Engineer: The target is an HxlR family transcriptional regulator from Agromyces.

Target sequence: MTLTADQQRAAAKDAFASYLAECPSRQVLDILGAKWTTLVLLPLSEGPQRHSQLRARVAGASQKMLTETLRLLERDGLVAREVKQVYPAHVEYSLTALGESLMPIVHHMKDWADANMAEVEWHRRAAES

Starting binder: EEKYSAEDALEYAYYKGKMPDKFFDDLLDQVDDDDDDDFTAEEVKEIFSGEELSSEELKKIAEEILEAYKKKRKKR

Backbone model:
């Protein structure tokens, strides 16, 4: 019934490898570290948006980049798409409940950046000299 | 009067018509990446007029949207 010492060591090694490969914190950092995904989430926190409205609000975003980013956010359950056939026909994107729950973290990141990136940039320029 | 971009109109046709990603991406590549709206709400309503648009009809409409977009941009 009990595992041998070798079986116990093998199971522990497998559990550790599985933990490293599927670390939830790393997976969240992959989402938050993607440039376009967080930049798209911010305008969506203000309400539903059309594709063109999002592109206008995300500086430097191409239509293709935005399309790909929205597909990823929908895949991850952070953004919902609604195809509206009224007034006139259009597509809207909005945050899901899961997406809303992530926004305090995103807002804190934005706030820190707004307050501190000038200092970070100063250090970067000093290091280059 | 509300205005809509060609980008938004094409996207509606894409999702409503359940078009292949490559078909949509190829159409979208032909639309400029600017902030301009190209259509009025009335024009969009006319473009999608009809009660039960099939996927094939929506695909044809998407091509017509792109053609109308190009015509409007030539006047600028």
């Amino acid at each position: 019934m009990t595992l041998t010492a070798d079986q116990q060591r093998a199971a522990a090694k497998d559990a550790f490898a599985s933990y490293l490969a599927e670390c939830p914190s790393r997976q969240v950092l992959d989402i938050l570290g993607a440039k376009w995904t967080t930049l798209v989430l911010l305008p969506l926190s203000e309400g539903p948006q059309r594709h063109s409205q999002l592109r206008a609000r995300v500086a430097g975003a191409s239509q293709k980049m935005l399309t790909e980013t929205l597909r990823l956010l929908e895949r991850d359950g952070l953004v919902a798409r609604e195809v509206k056939q009224v007034y006139p026909a259009h597509v809207e994107y909005s945050l899901t409940a899961l997406g809303e729950s992530l926004m305090p973290i995103v807002h804190h990141m934005k706030d820190w950046a707004d307050a501190n990136m000038a200092e970070v940039e100063w250090h970067r320029r000093a290091a280059e000299s | 009067e509300e205005k809509y971009s060609a980008e938004d109109a094409l996207e509606y046709a894409y999702y409503k018509g359940k078009m292949p990603d490559k078909f949509f991406d190829d159409l979208l590549d032909q639309v400029d990446d600017d902030d301009d709206d190209d259509f009025t709400a009335e024009e969009v309503k006319e473009i999608f007029s009809g009660e039960e648009l099939s996927s094939e009809e929506l695909k044809k409409i998407a091509e017509e949207i792109l053609e109308a977009y190009k015509k409007k941009r030539k006047k600028r």

Analyst: Every structure and every change in binding here is a prediction, not a measurement.

Engineer: Tag the binder variant Glu7Trp + Asp8Glu + Lys16Asn + Glu51Lys as better, worse or a tie against its parent, the starting design.

Analyst: A predicted tie, so the parent stays. In the binder's first helix, Trp7 trades target His51, Ser52 and a salt bridge to Arg55 for packing against Lys64 and a hydrogen bond to Gln63. Binder Glu8 holds target Ser52 but loses Arg50, which binder Glu2 picks up. Binder Asn16 keeps target Gln85 but leaves Val83, and binder position 51 makes no lasting contact. Gains and losses may cancel.

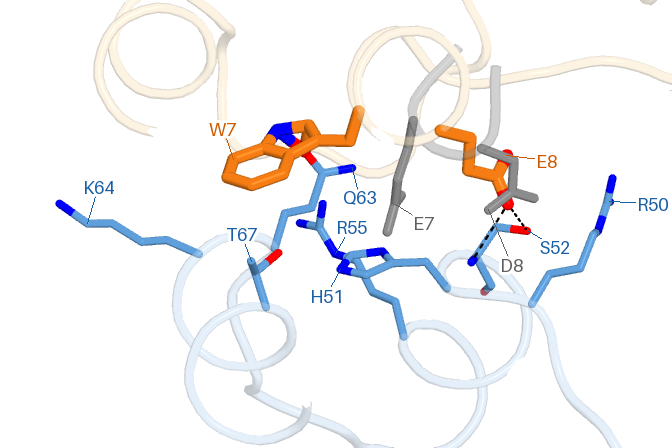
Glu7Trp and Asp8Glu, with old side chains gray, new ones orange, and target residues including Arg50, His51, Ser52 and Gln63 blue. In every panel, a dashed line is a polar contact in that particular model; the text goes by what most predictions agree on, which may be fewer bonds.

Engineer: What is the expected binding outcome of Glu7Val?

Analyst: Probably much improved binding, and this becomes the parent. Binder Glu7 hydrogen-bonds to target His51 and pairs with Arg55, whereas valine simply rests against His51 and Gln63. Elsewhere, binder Glu2 and Lys3 engage target Arg50, and binder Phe24 meets target Thr67. A compact nonpolar group seems to fit better here, perhaps because it avoids the cost of stripping water from a charge.

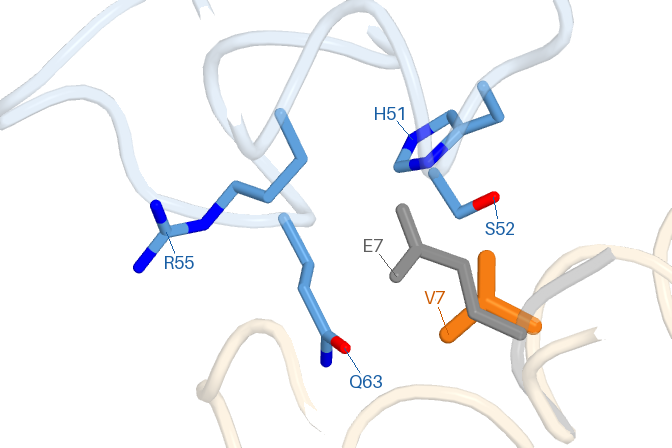
Glu7Val with target His51, Ser52, Arg55 and Gln63.

Engineer: What happens to binding if we go with Asp35Glu?

Analyst: Nothing really; it is predicted to be roughly unchanged, and the parent stays. This binder loop residue grazes target Ala56, and the longer glutamate only adds a brush with target Arg55.

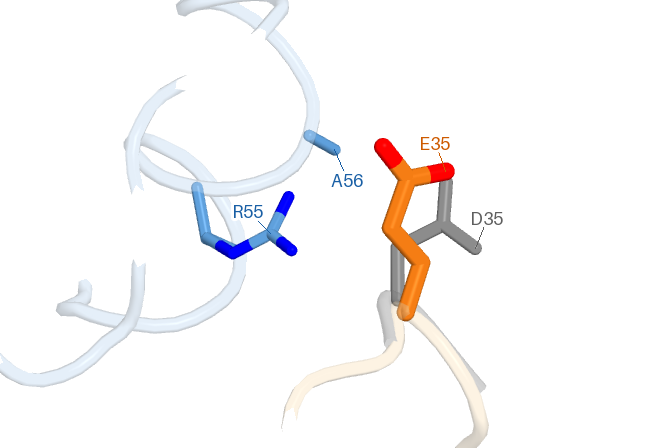
Asp35Glu with target Arg55 and Ala56.

Engineer: Does Glu11Leu + Val31Asn + Asp35Trp + Glu42Met represent an improvement?

Analyst: No, a large predicted regression, and it is dropped. The variant cannot be placed reliably on the target, so only the old contacts can guide us. Binder Glu11, in the first helix, lies against target His51 and Val91 and hydrogen-bonds to Tyr93. Binder Glu42, in the third, bonds to target Tyr87. Nonpolar replacements would forfeit those bonds, though the two loop substitutions may share the blame.

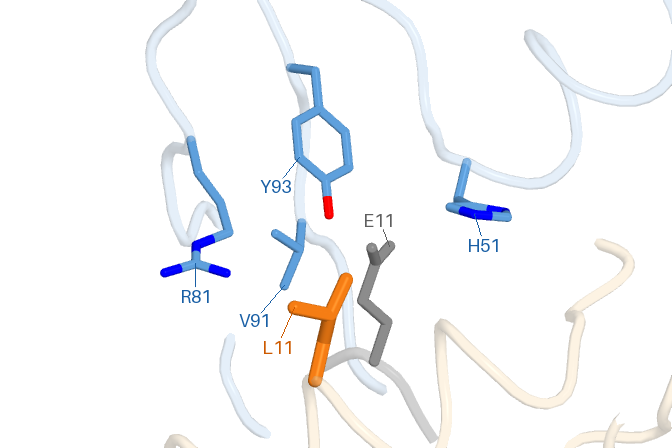
Glu11Leu with target His51, Arg81, Val91 and Tyr93.

Engineer: Better, worse or tie for Tyr4Ala + Tyr15Phe + Asp21Glu + Asp34Val?

Analyst: Worse, as modelled, so the parent stands. Binder Tyr4, in the opening loop, covers target Arg50 and Pro88, while alanine hardly reaches Pro88. Binder Glu2 and Lys3 also let go of target Arg50. Binder Phe15 still lies against target Arg81 but lacks the hydroxyl to bond with it, and binder Val34 loses an already faint contact. A new salt bridge from binder Glu21 to target Arg71 apparently cannot compensate, perhaps because it brings negative charge near target Glu68.

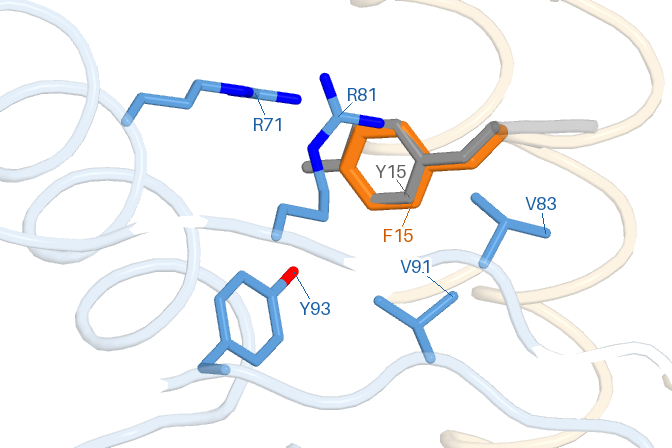
Tyr15Phe with target Arg81, Val83 and Val91.

Engineer: What outcome is expected from Lys16Asn + Leu53Pro?

Analyst: Probably diminished binding, so neither is kept. Binder Asn16 retains the hydrogen bond to target Gln85 but loses the packing of lysine's long chain against Val83 and Gln85. Binder position 53 has no stable target contact, though proline could reshape its loop. Since Lys16Asn also appears in the tied first step, it may not be the sole cause.

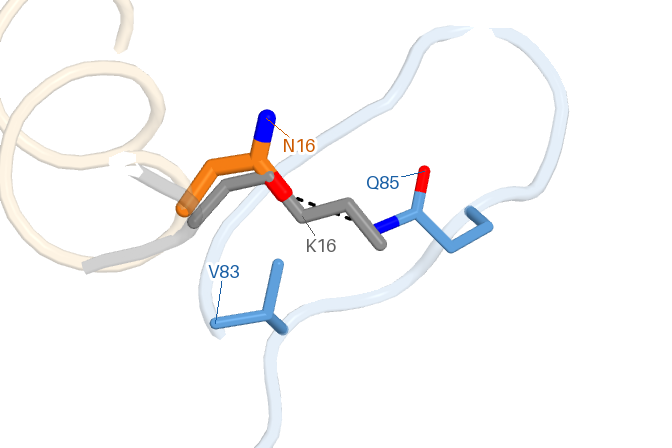
Lys16Asn with target Val83 and Gln85.

Engineer: What happens with Tyr12Phe + Phe24Leu + Leu28Ala + Asp34Glu?

Analyst: Predicted binding gets much weaker, with no dependable bound arrangement, and the parent stays. Binder Tyr12 normally spreads over target Val83, Gln85, Ala89, His90 and Val91. In the binder's second helix, Phe24 meets target Thr67, while binder Leu28 and loop residue Asp34 only skim the surface. Losing the hydroxyl or shrinking the helix's nonpolar side chains could hurt, but this step cannot separate them.

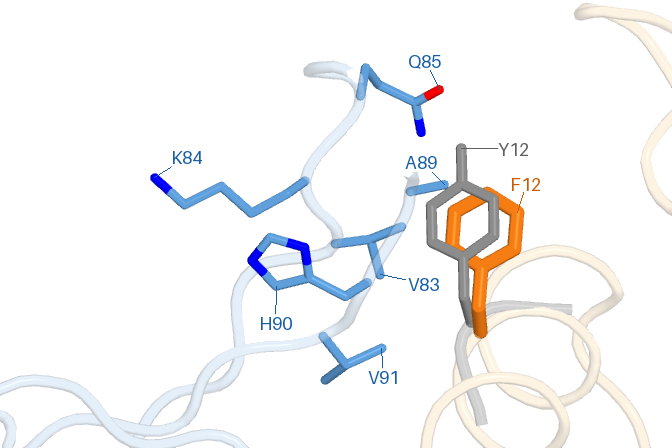
Tyr12Phe with target Val83, Gln85, Ala89, His90 and Val91.

Engineer: Is Tyr14His + Tyr15Phe + Phe24Ile + Asp33His an improvement?

Analyst: No, it is a large computed regression and is discarded. Its placement is too uncertain to show new contacts. In the parent, binder Tyr14 and Tyr15 hydrogen-bond to target Arg71 and Arg81 respectively, binder Phe24 touches target Thr67, and binder Asp33 pairs with target Arg55. Disturbing several arginine partners at once is a plausible cause.

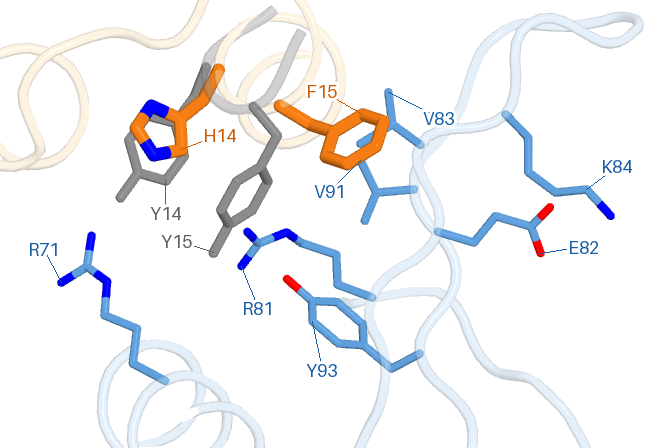
Tyr14His and Tyr15Phe laid onto the parent's pose, with target Arg71, Arg81, Val83 and Val91.

Engineer: How would you tag Asp32Pro + Asp38Ile: better, worse or tie?

Analyst: Better in the prediction, making it the new parent. The contacts do not explain why. Binder position 32 skims target Gln63 before and after, and binder position 38 remains unengaged. Binder Glu42 gains a backbone hydrogen bond to target Tyr87, but other contacts vanish. Stiffening this aspartate-rich loop or thinning its crowded charge might help.

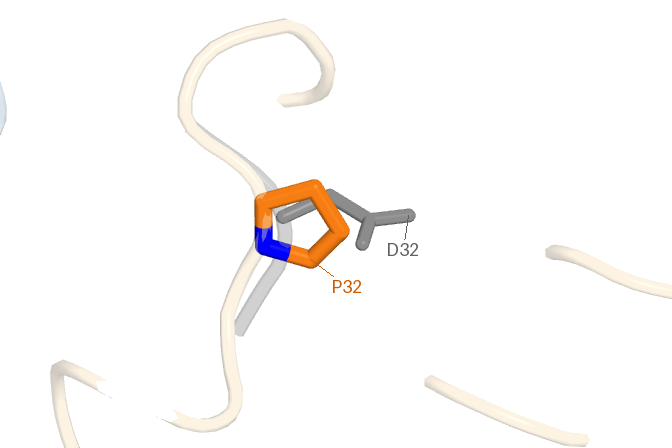
Asp32Pro, with no target residue near enough to draw.

Engineer: What is the expected outcome of Gln30Asn?

Analyst: Probably unchanged binding, so the parent remains. Neither amide makes lasting contact with the target from this spot in the binder's second helix.

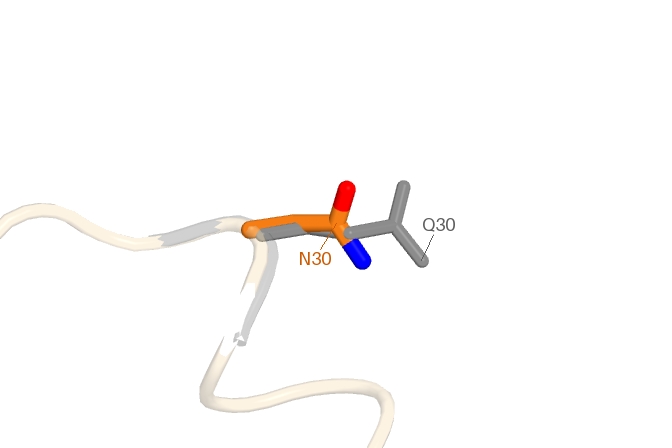
Gln30Asn, with no target residue in drawing range.

Engineer: And what happens if we go with Ile47Phe?

Analyst: Modelled binding is about the same, and the substitution is not carried forward. This position in the binder's third helix has no regular target partner, and the larger ring finds none.

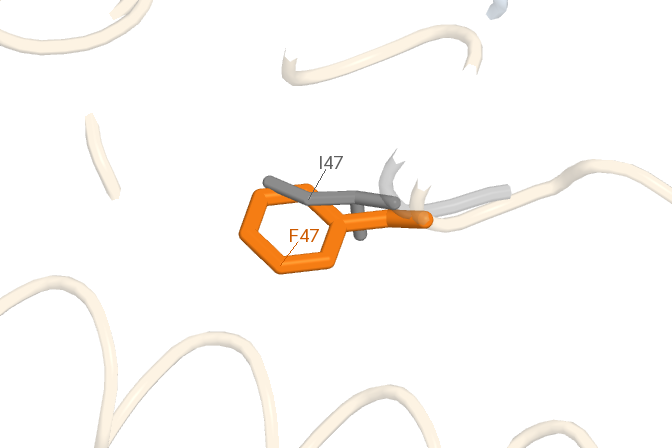
Ile47Phe, with no target residue close enough to show.

Engineer: Does Lys22Glu improve binding?

Analyst: No; predicted binding is neither better nor worse, so the parent stays. An acid might seem suited to this arginine-rich site, but neither side chain engages it from this position in the binder's second helix.

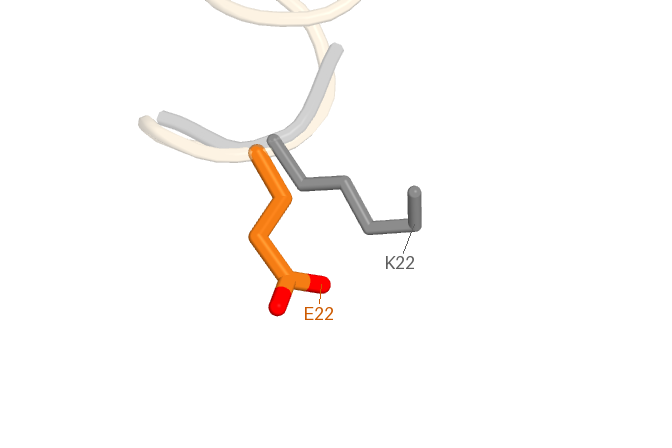
Lys22Glu, with no target residue nearby to draw.

Engineer: Tag Leu28Val + Asp36Glu as better, worse or a tie.

Analyst: A computed tie, leaving the parent in place. Binder Leu28 now rests on target Lys64 and Thr67, whereas the shorter valine only brushes Gln63. The salt bridge from binder Asp29 to target Lys64 also goes, and binder loop position 36 stays unengaged. These second-helix contacts appear to be dispensable.

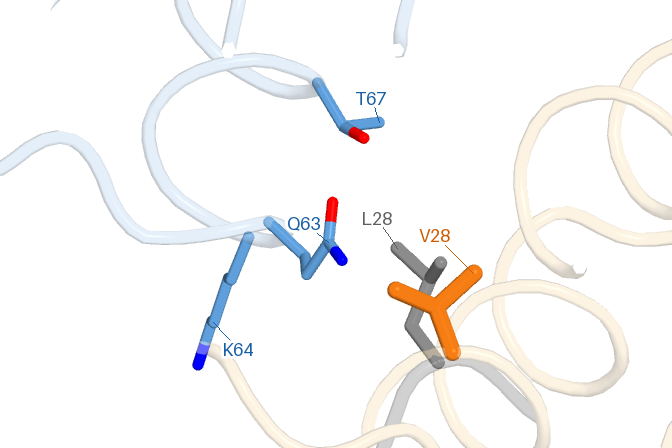
Leu28Val with target Gln63, Lys64 and Thr67.

Engineer: What should we expect from Ser5Thr + Val7Trp?

Analyst: Probably greatly diminished binding, so both are dropped. Binder Thr5 sits more firmly against target Ser52, and binder Trp7 touches target His51 and Gln63 just as valine does. However, packing is lost between binder Asp8, Asp21 and Ala41 and target Ser52, Arg71 and Pro88, respectively. The bulky ring may lever the surfaces apart. That would fit the first step, where a variant with Trp7 only ties with the Glu7 design, though tryptophan is not isolated in either case.

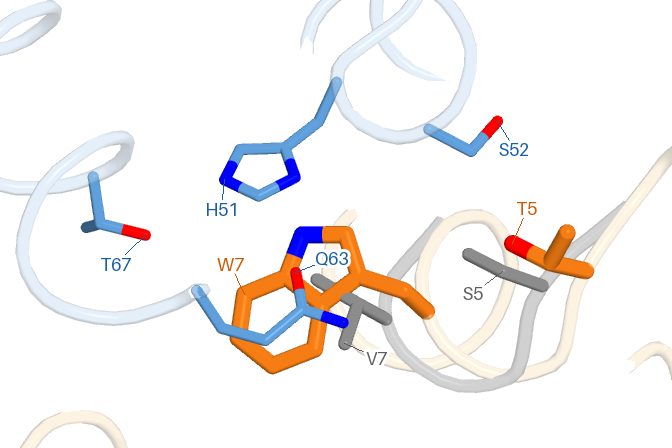
Ser5Thr and Val7Trp with target His51, Ser52, Gln63 and Thr67.

Engineer: What happens to binding with Glu11Asp + Leu28Met?

Analyst: It is predicted to weaken, and the parent holds. Binder Asp11 keeps the hydrogen bond to target Tyr93 but loses glutamate's packing against His51, Val91 and Tyr93. Binder Met28 shifts from target Lys64 and Thr67 to Gln63. Because valine gives up those same contacts without evident cost, the shortened acid is the likelier culprit, although methionine is not cleared.

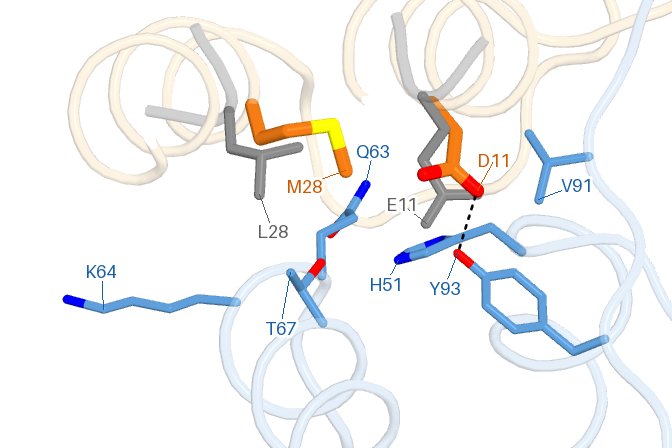
Glu11Asp and Leu28Met with target His51, Gln63, Lys64, Thr67, Val91 and Tyr93.

Engineer: Does Glu11Arg + Tyr12Phe represent an improvement?

Analyst: No, a large predicted regression, with no trustworthy bound structure, and it is set aside. Arginine replaces the binder acid that fits target His51, Val91 and Tyr93 with a longer, positive group, which an already basic site may repel. Binder Phe12 keeps the ring but loses the hydroxyl of a tyrosine that lies against target Val83, Gln85, Ala89 and His90. Either substitution could contribute.

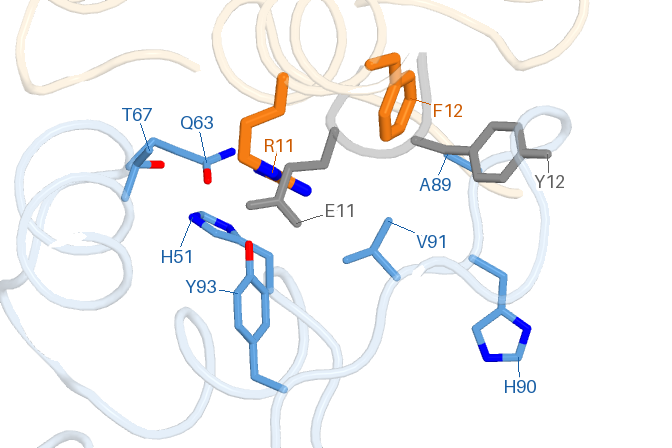
Glu11Arg and Tyr12Phe with target His51, Ala89, His90, Val91 and Tyr93.

Engineer: Better, worse or tie for Phe23Lys + Gln30Asn + Asp37Pro + Lys59Arg?

Analyst: Better, as modelled, and all four are carried forward. The contacts offer no explanation. Binder loop position 37 grazes target Ser52 either way, and the other three, all in helices, have no stable target partner. Binder Tyr15 even loses its hydrogen bond to target Arg81. Gln30Asn alone is a tie, which points toward the others. Proline may steady the loop, or lysine may suit the binder's surface better than phenylalanine.

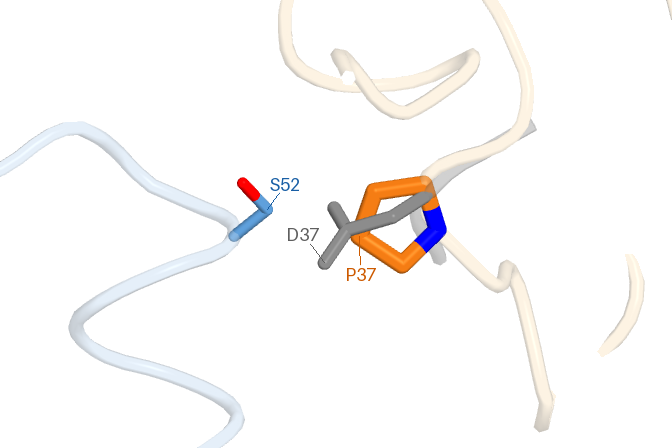
Asp37Pro with target Ser52.

Engineer: What is the expected binding outcome of Glu2Met + Tyr4Gln?

Analyst: Probably much weaker binding, so the parent is retained. The variant has no reliable placement. In the parent's opening loop, Glu2 forms a salt bridge with target Arg50, and binder Tyr4 lies across target Arg50 and Pro88. Removing both the charge and the ring plausibly releases this end of the binder, echoing the setback that includes Tyr4Ala.

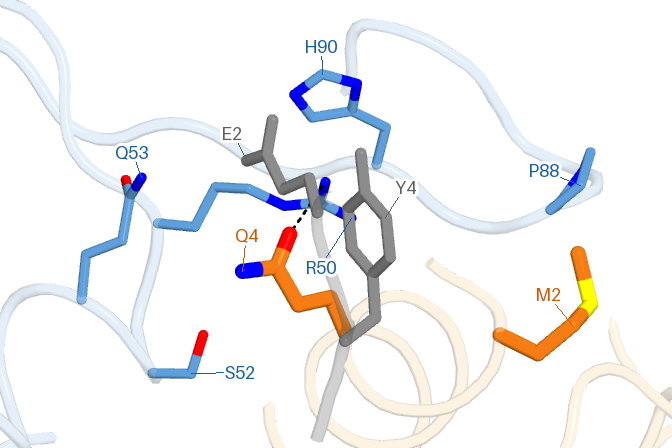
Glu2Met and Tyr4Gln with target Arg50, Pro88 and His90.

Engineer: Which design comes out best overall?

Analyst: The one carrying Glu7Val + Phe23Lys + Gln30Asn + Asp32Pro + Asp37Pro + Asp38Ile + Lys59Arg. It is predicted to bind far better than the start, and its interface is modelled with confidence.

Final binder: EEKYSAVDALEYAYYKGKMPDKKFDDLLDNVPDDDDPIFTAEEVKEIFSGEELSSEELRKIAEEILEAYKKKRKKR

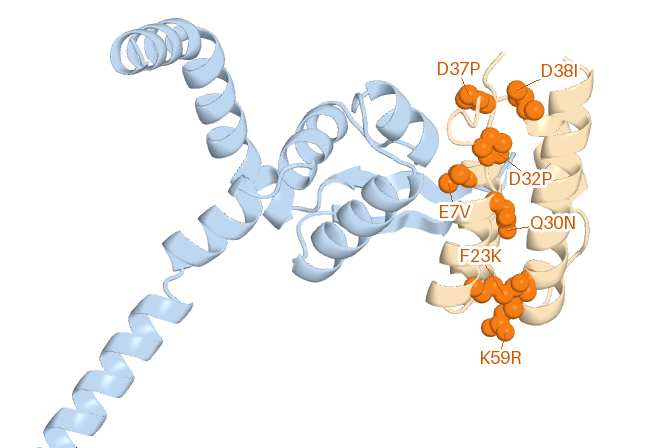
The whole final complex, with the target pale blue, the binder pale orange, and side chains that differ from the start as orange spheres.

Engineer: So what does this target want from a binder?

Analyst: The predictions favor an interface built on the binder's first helix. The clearest lesson is a small nonpolar side chain at binder position 7, against target His51 and Gln63. At binder position 11 they favor glutamate, which both packs and bonds to target Tyr93. Binder Tyr12 and Tyr15 cover the target strands around Val83, binder Tyr14 bonds to target Arg71, and binder Lys16 reaches target Gln85. Target Arg50 is held by acids at binder positions 2 and 8 and the ring of binder Tyr4. Apart from valine at position 7, these preferences are inferred from contacts and combined substitutions.

Around that core, binder Phe24 meets target Thr67, binder Asp25 pairs with target Arg71, and the binder's third helix lies against target Tyr87 and Pro88. The predictions also favor variants with prolines and fewer aspartates in the binder's acidic loop, for reasons the contacts leave open.

They argue against bulk at binder position 7, a shorter, nonpolar or positive residue at 11, and stripping away the interface tyrosines or the partners of target Arg50. Lone substitutions at binder positions 22, 30, 35 and 47, which touch the target faintly if at all, leave expected binding about where it is.